Mutating a minibinder against a MaoC family dehydratase

The target is a MaoC family dehydratase from Chloroflexota.

Target sequence: MLTDLQEGADLPGINKEIRQENINRYADASGDHNPIHINEDYARETPLGGTVAHGMLMLAYISQMMTGAFGRNWLESGSLDVRFRAPARPGDTISVSGKITALDKAAEQDRVSCSVLCQNQNGESVITGIAEVKVSADEDSH

Starting binder sequence: QKLDPLAQFLPALEILKEEDPDVMRPFVEALKDGKVTGLYVDVDPEDGRARVRFFTPEDADDR

None of these binders has been made or assayed, so all structures and outcomes are predictions.

Q: Step 1 applies p.Glu19Ile + p.Val36Lys + p.Ala50Gly + p.Arg53Ser to the starting binder, the first reference for comparison. What happens?

A: The modelled interface deteriorates sharply, and the reference stays. In the reference, binder Glu19 forms a salt bridge with target Lys16, and binder Ala50 rests against target Leu59 and Phe84. Losing that charge and that methyl group could both matter, but the variant cannot be placed reliably and no mutation can be singled out.

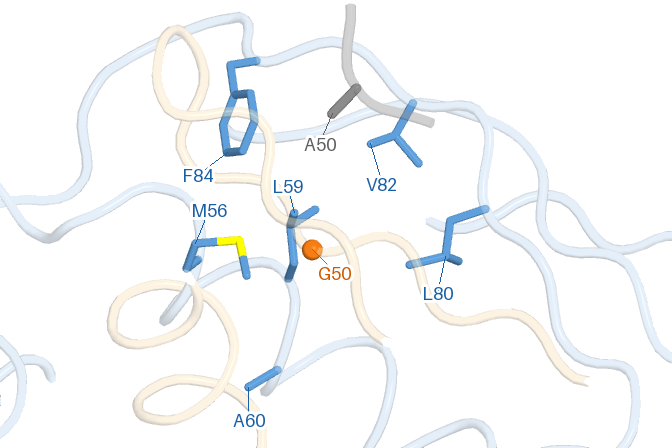
The p.Ala50Gly site overlaid on the reference pose near target Leu59, Val82 and Phe84, with the old side chain gray, the new one orange and target residues blue. Throughout, dashed lines are the polar contacts of just the one model drawn; some don't hold up in repeat predictions, and the text doesn't count them.

Q: Step 2 makes p.Val23Leu in helix 2. How does it compare?

A: Predicted binding is about the same, so Val23 stays. The longer side chain shifts its contact from target Thr67 to Gly68, while binder Asp20 loses a hydrogen bond to target Gln64. Either aliphatic residue seems acceptable here.

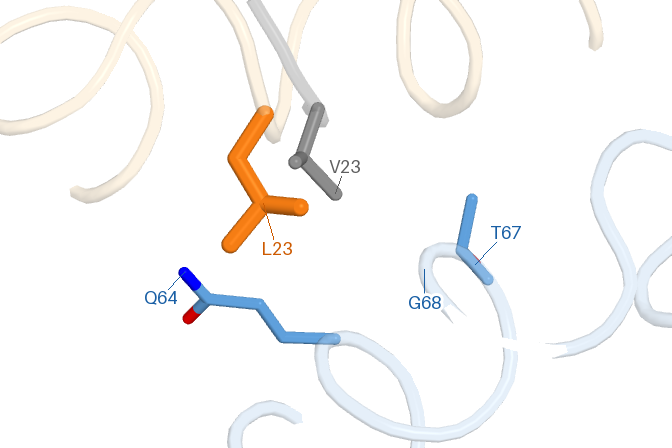
The p.Val23Leu site beside target Gln64, Thr67 and Gly68.

Q: What does p.Phe54Leu, in strand 2, do in step 3?

A: The calculation has no clear preference, and Phe54 remains. Leucine keeps the contacts with target Trp74, Leu75 and Gly78 and adds a backbone hydrogen bond to Gly78. This patch apparently accepts a hydrophobic side chain without an aromatic ring.

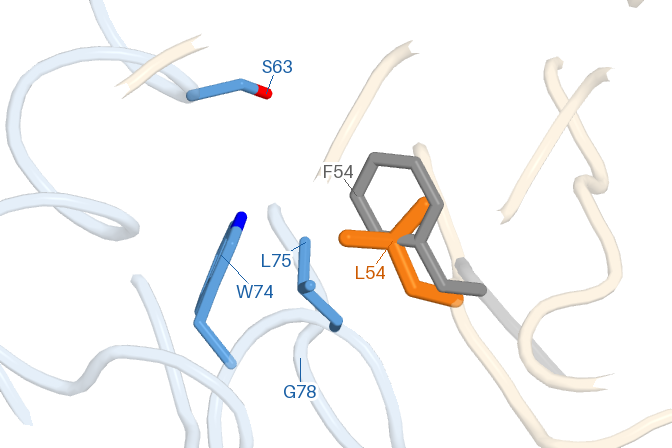
The p.Phe54Leu site with target Trp74, Leu75 and Gly78.

Q: Step 4 introduces p.Pro11Ala in helix 1. What is the effect?

A: It is expected to enhance affinity and becomes the reference. Alanine keeps proline's contacts with target Ala29 and Ser30 but leaves Tyr26. Binder Leu3 now reaches target Gly31 and Asp32, and binder Gln8 hydrogen-bonds to that aspartate, although contacts with target Asn22 disappear. Removing proline's backbone constraint may let the helix settle more comfortably.

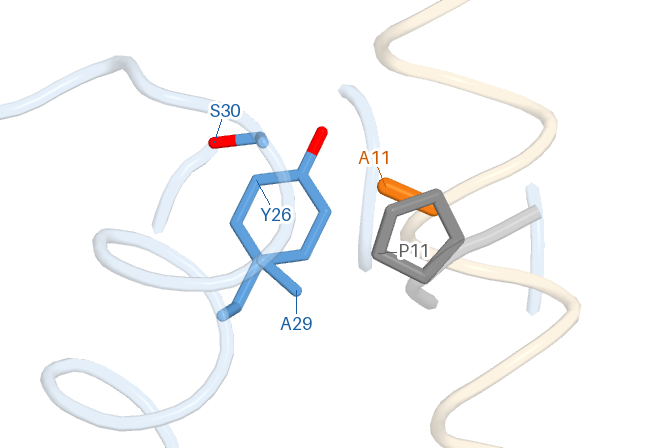
The p.Pro11Ala site against target Tyr26, Ala29 and Ser30.

Q: Step 5 combines p.Gln8Arg + p.Leu16Gly + p.Phe27Tyr + p.Arg49Pro. How does the design fare?

A: It is strongly disfavored by the calculation and is dropped. Binder Arg8 loses the hydrogen bond to target Asp32, and glycine gives up leucine's packing against target Ala60, Tyr61 and Gln64. Binder Tyr27 hydrogen-bonds to target Ser63 but leaves Trp74, while proline removes the salt bridge to target Asp81. Glycine in a helix and proline in a strand may also unsettle the fold.

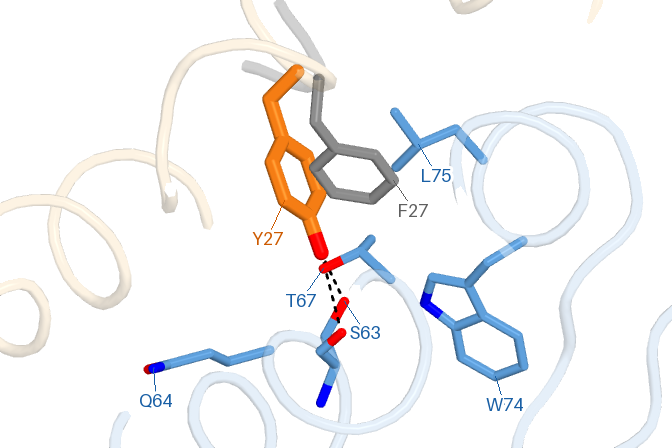
The p.Phe27Tyr site among target Ser63, Thr67, Trp74 and Leu75.

Q: What follows from p.Ala11Met in step 6?

A: The mutation is predicted to weaken binding, so Ala11 stays. Methionine touches target Tyr26 and leaves Ser30, the binder's N-terminal contacts rearrange, and binder Gln8 loses its hydrogen bond to target Asp32. A small side chain probably seats this end of the helix better.

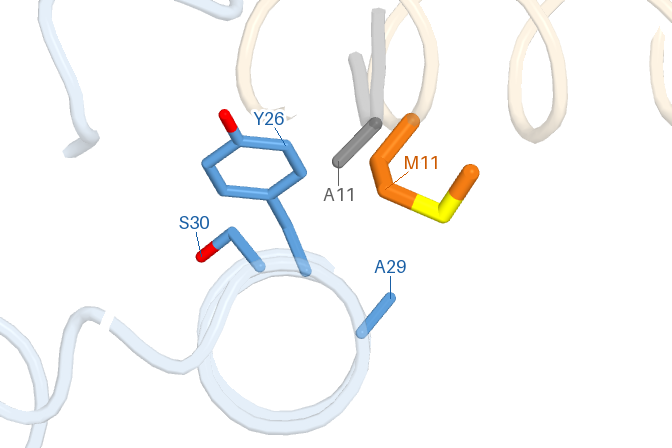
The p.Ala11Met site against target Tyr26, Ala29 and Ser30.

Q: Step 7 brings p.Phe9Glu + p.Ala11Ile + p.Glu19Ile + p.Val41Ile. What is predicted?

A: The set is expected to reduce affinity greatly and is discarded. No dependable binding arrangement emerges. In the reference, binder Phe9 covers target Met56, Leu59 and Ala60, a nonpolar surface ill suited to glutamate, and binder Glu19 pairs with target Lys16 and Arg25. Either loss could contribute, as could extra bulk at binder position 11.

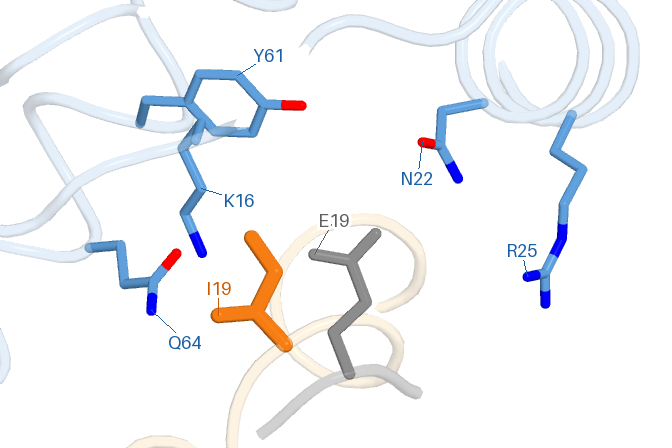
The p.Glu19Ile site near target Lys16, Asn22 and Arg25.

Q: Step 8 places p.Val36Glu in a binder loop. What results?

A: The modelled interface improves, and this design becomes the reference. Valine only grazes target Arg72, whereas the longer, negatively charged glutamate forms a salt bridge with it. That pairing plausibly outweighs the lost hydrogen bond between binder Thr37 and the backbone of target Leu75.

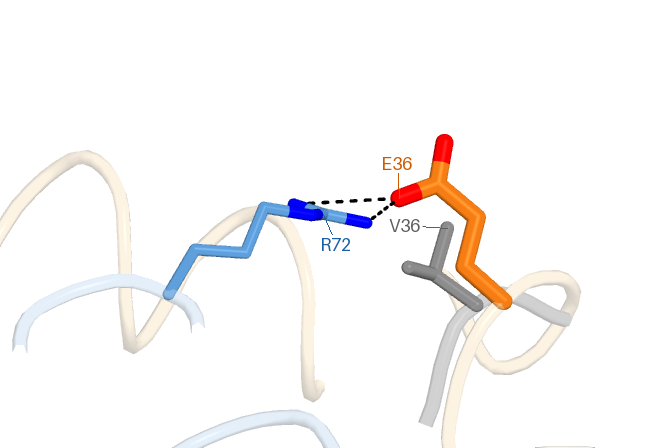
The p.Val36Glu site beside target Arg72.

Q: How does p.Phe55Lys, in strand 2, fare in step 9?

A: It is disfavored by the calculation, and Phe55 is retained. Phenylalanine has only glancing contact with target Leu75 and Glu76, and lysine merely brushes Glu76. These contacts do not explain the result.

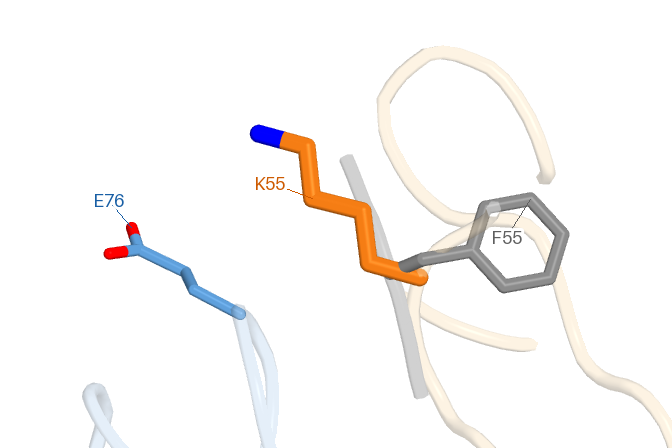
The p.Phe55Lys site beside target Glu76.

Q: Step 10 makes p.Phe27Lys in helix 2. What is the outcome?

A: It is predicted to weaken binding greatly and is not kept. Lysine still lies against target Thr67 and Leu75 and adds hydrogen bonds to Ser63 and Thr67, but loses Trp74. The new bonds probably cannot repay the cost of drawing a charge out of water into a largely nonpolar site.

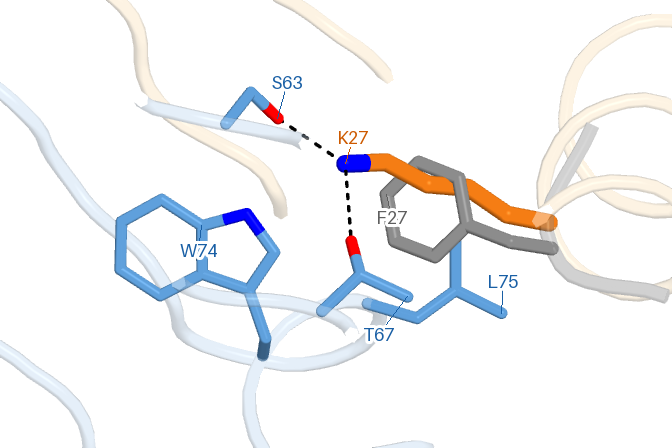
The p.Phe27Lys site among target Ser63, Thr67, Trp74 and Leu75.

Q: What comes of p.Gln8Phe, in helix 1, in step 11?

A: The modelled interface deteriorates severely, so Gln8 stays. Phenylalanine preserves the backbone hydrogen bond to target Tyr26 and the contact with Met56, but cannot hydrogen-bond to Asp32. A bulky nonpolar ring may be a poor neighbor for that carboxylate.

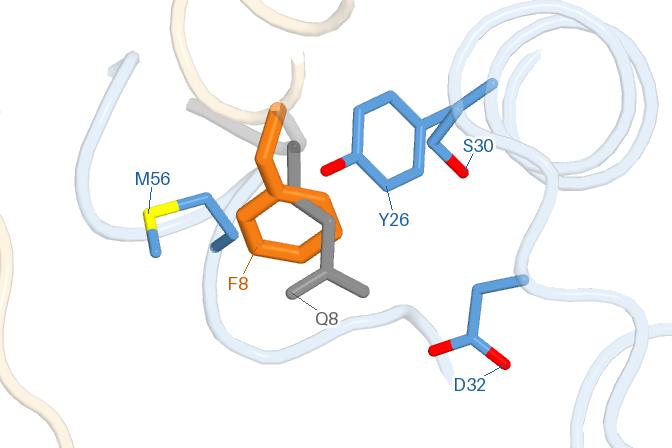
The p.Gln8Phe site with target Tyr26, Asp32 and Met56.

Q: Step 12 joins p.Leu3Glu + p.Leu16His + p.Phe27Tyr + p.Phe54Ile. How does it compare?

A: The calculation strongly disfavors it, and the reference holds. The variant's placement is uncertain, leaving only the old contacts as clues. Binder Leu3 touches target Asp32, which could repel glutamate, and histidine would bring polarity to the packing around target Ala60 and Tyr61. Both phenylalanines that meet target Trp74 are also replaced.

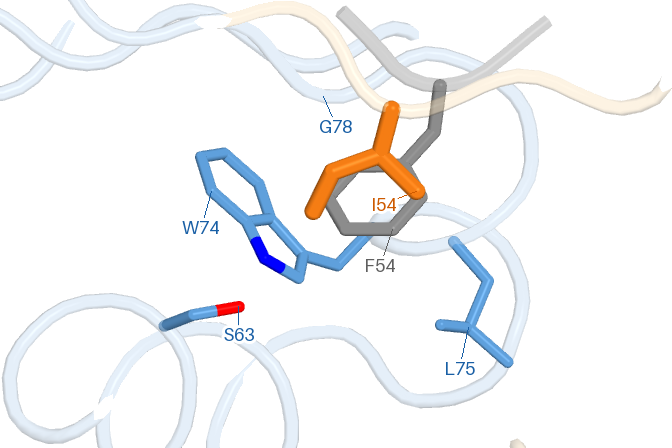
The p.Phe54Ile site with target Trp74, Leu75 and Gly78.

Q: Step 13 tries p.Glu19Ala + p.Phe27Tyr + p.Arg49Tyr + p.Ala50Ser. What happens?

A: These mutations are expected to reduce affinity steeply and are set aside. The complex cannot be modelled with confidence. They remove the binder charges that pair with target Arg25 and Asp81, and add hydroxyls where the reference meets target Trp74 and Phe84. Binder Tyr27 recurs in disfavored sets, but its own effect is never isolated.

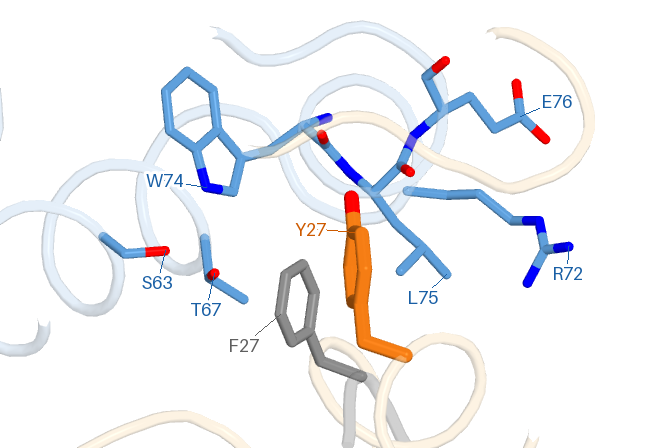
The p.Phe27Tyr site overlaid on the reference pose near target Thr67, Trp74 and Leu75.

Q: Step 14 applies p.Arg25Gly + p.Phe27Met + p.Asp47Glu + p.Pro57Lys to the binder. What is the effect?

A: The combination is predicted to strengthen binding, and all four mutations enter the reference. Binder Met27 keeps contact with target Thr67 but not Trp74 or Leu75. Either acid at binder position 47 only skims target Arg83, and binder positions 25 and 57 make no lasting target contact. The contacts leave the gain unexplained, and no single mutation can take credit.

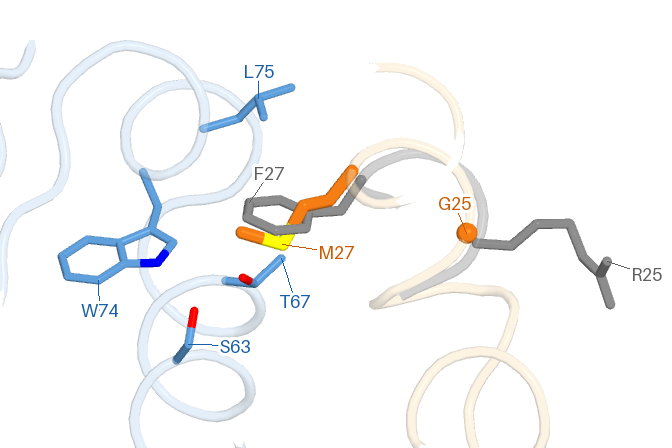
The binder's p.Phe27Met and p.Arg25Gly sites, with target Ser63, Thr67, Trp74 and Leu75.

Q: What does step 15, p.Leu16Val + p.Asp33Ser + p.Thr37Val + p.Asp61Ala, produce?

A: Expected affinity hardly moves, and the reference stays. Binder Val16 still meets target Ala60, Tyr61 and Gln64, and binder Val37 touches target Leu75 as threonine does. The other mutated positions do not steadily engage the target. Preserved packing may explain the tie, despite binder Glu19 losing its salt bridge to target Arg25.

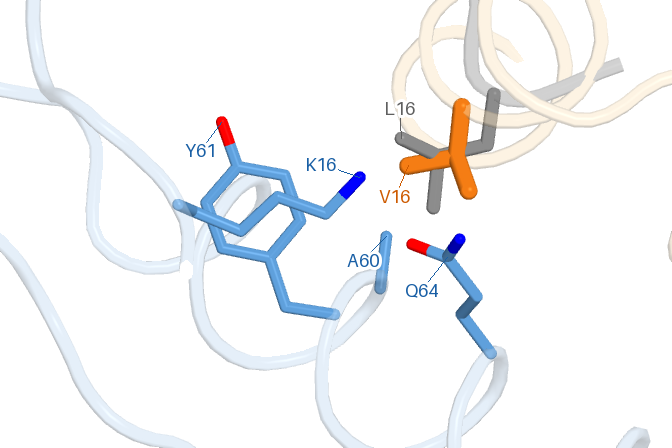
The p.Leu16Val site against target Ala60, Tyr61 and Gln64.

Q: Step 16 combines p.Ile15Phe + p.Glu36Arg + p.Glu47Leu + p.Arg53Gln. How does it fare?

A: The modelled interface is about as good as before, and nothing is carried forward. The salt bridge to target Arg72 disappears. Meanwhile, binder Phe15 trades target Ala29 for Leu57, and binder Gln53 hydrogen-bonds to the target backbone at Ser77 and Gly78. Binder Leu47 remains peripheral. Gains may offset losses.

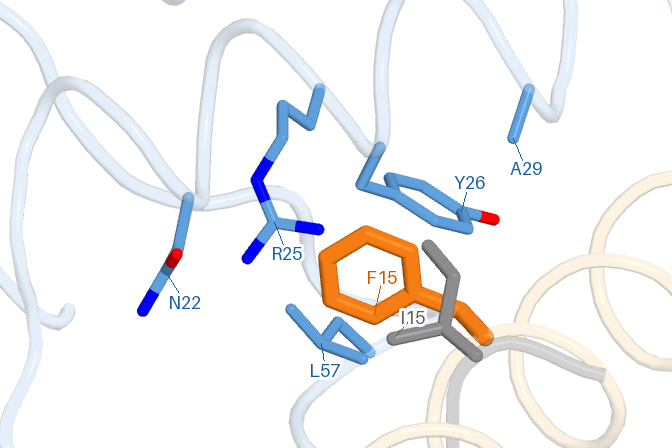
The p.Ile15Phe site near target Arg25, Tyr26, Ala29 and Leu57.

Q: Step 17 introduces p.Leu16His + p.Met27Asn + p.Arg49His + p.Phe54Thr. What results?

A: The set is predicted to weaken binding drastically and is dropped. No trustworthy pose is found. Polar residues replace the hydrophobic ones facing target Tyr61, Thr67 and Trp74, and the arginine that pairs with target Asp81 is gone. The combined loss of nonpolar packing is a plausible cause.

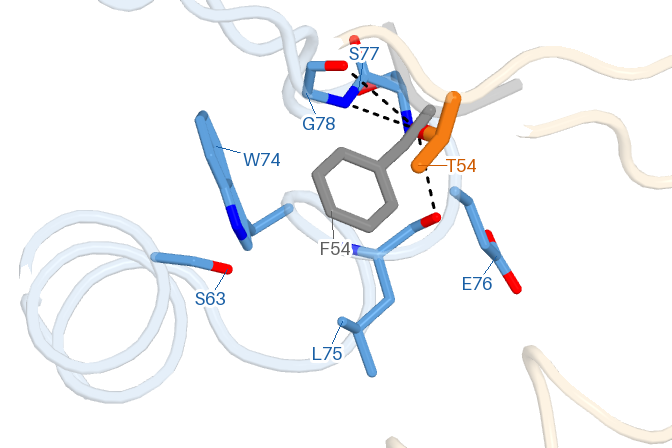
The p.Phe54Thr site with target Trp74, Leu75 and Gly78.

Q: Step 18 makes p.Leu16Val alone. What does it do?

A: Predicted binding is essentially unchanged, and Leu16 stays. Valine again holds the contacts with target Ala60, Tyr61 and Gln64. Nearby, binder Ala12 gains target Met56, while binder Glu19 lets go of target Arg25. A smaller aliphatic side chain appears sufficient here.

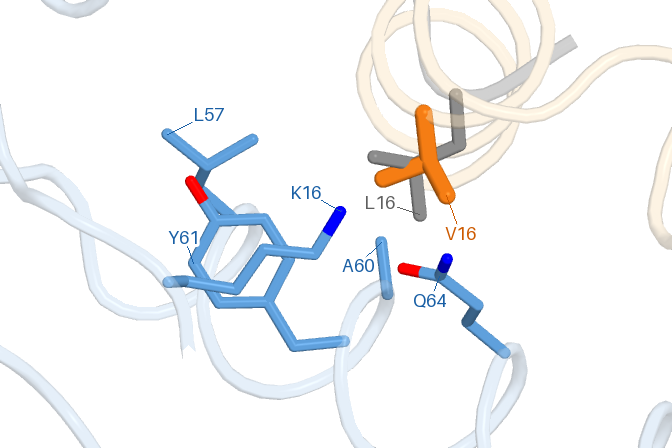
The p.Leu16Val site with target Leu57, Ala60, Tyr61 and Gln64.

Q: Step 19 puts p.Ala12Glu in helix 1. What is predicted?

A: The mutation is heavily disfavored by the calculation and is not adopted. Alanine fits against target Tyr26 and Leu57. Glutamate also reaches Met56, but binder Gln8 loses its backbone hydrogen bond to target Tyr26, and binder Val52 parts from target Leu59. A larger, charged group probably disturbs this close nonpolar fit.

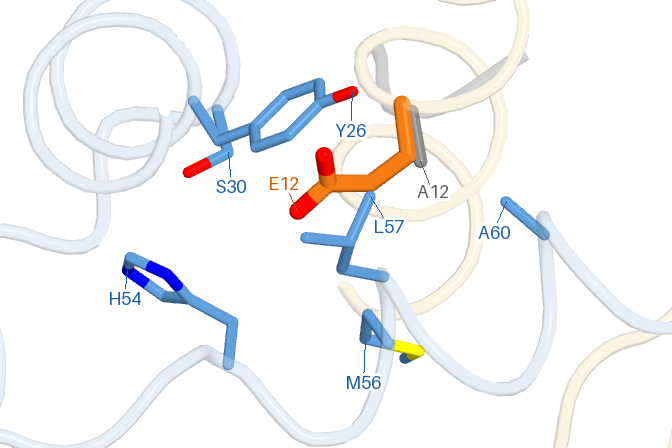
The p.Ala12Glu site among target Tyr26, Met56 and Leu57.

The best design overall is the reference from step 14, carrying p.Pro11Ala + p.Arg25Gly + p.Phe27Met + p.Val36Glu + p.Asp47Glu + p.Pro57Lys. Its interface is modelled with confidence, and the calculation strongly favors it over the start.

Final binder sequence: QKLDPLAQFLAALEILKEEDPDVMGPMVEALKDGKETGLYVDVDPEEGRARVRFFTKEDADDR

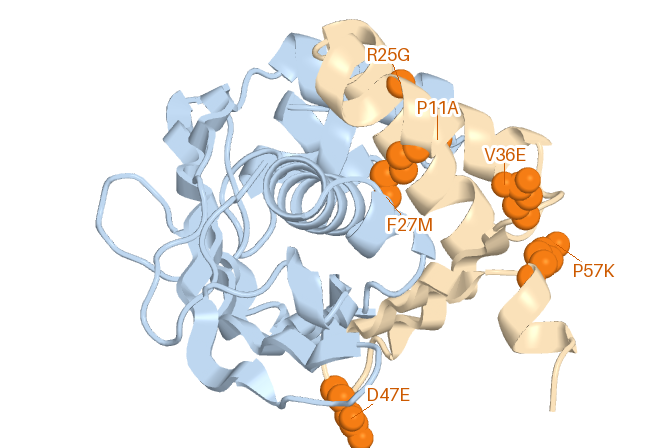
The final complex, with the target pale blue, the binder pale orange and side chains that differ from the start as orange spheres.

For this target, the predictions favor a binder whose first helix lays nonpolar side chains across target Tyr26 and the surface from Met56 to Tyr61. That means binder Phe9, small residues at positions 11 and 12, and leucine or valine at 16. At the edges, polar Gln8 is preferred to phenylalanine, and binder Glu18 and Glu19 meet the target's positive charges.

Binder strand 2 pairs backbone to backbone with target Gly78, Leu80, Val82 and Phe84. Along it, the favored design has Arg49 opposite target Asp81, nonpolar Ala50 and Val52, and Phe54, for which leucine can substitute. Binder position 27 suits methionine or phenylalanine, and glutamate at 36 is favored over valine beside target Arg72, although one combination loses that salt bridge at no net cost.

The predictions argue against glutamate at binder position 12, lysine at 27 or 55, proline or methionine at 11, and making several hydrophobic contact residues polar at once.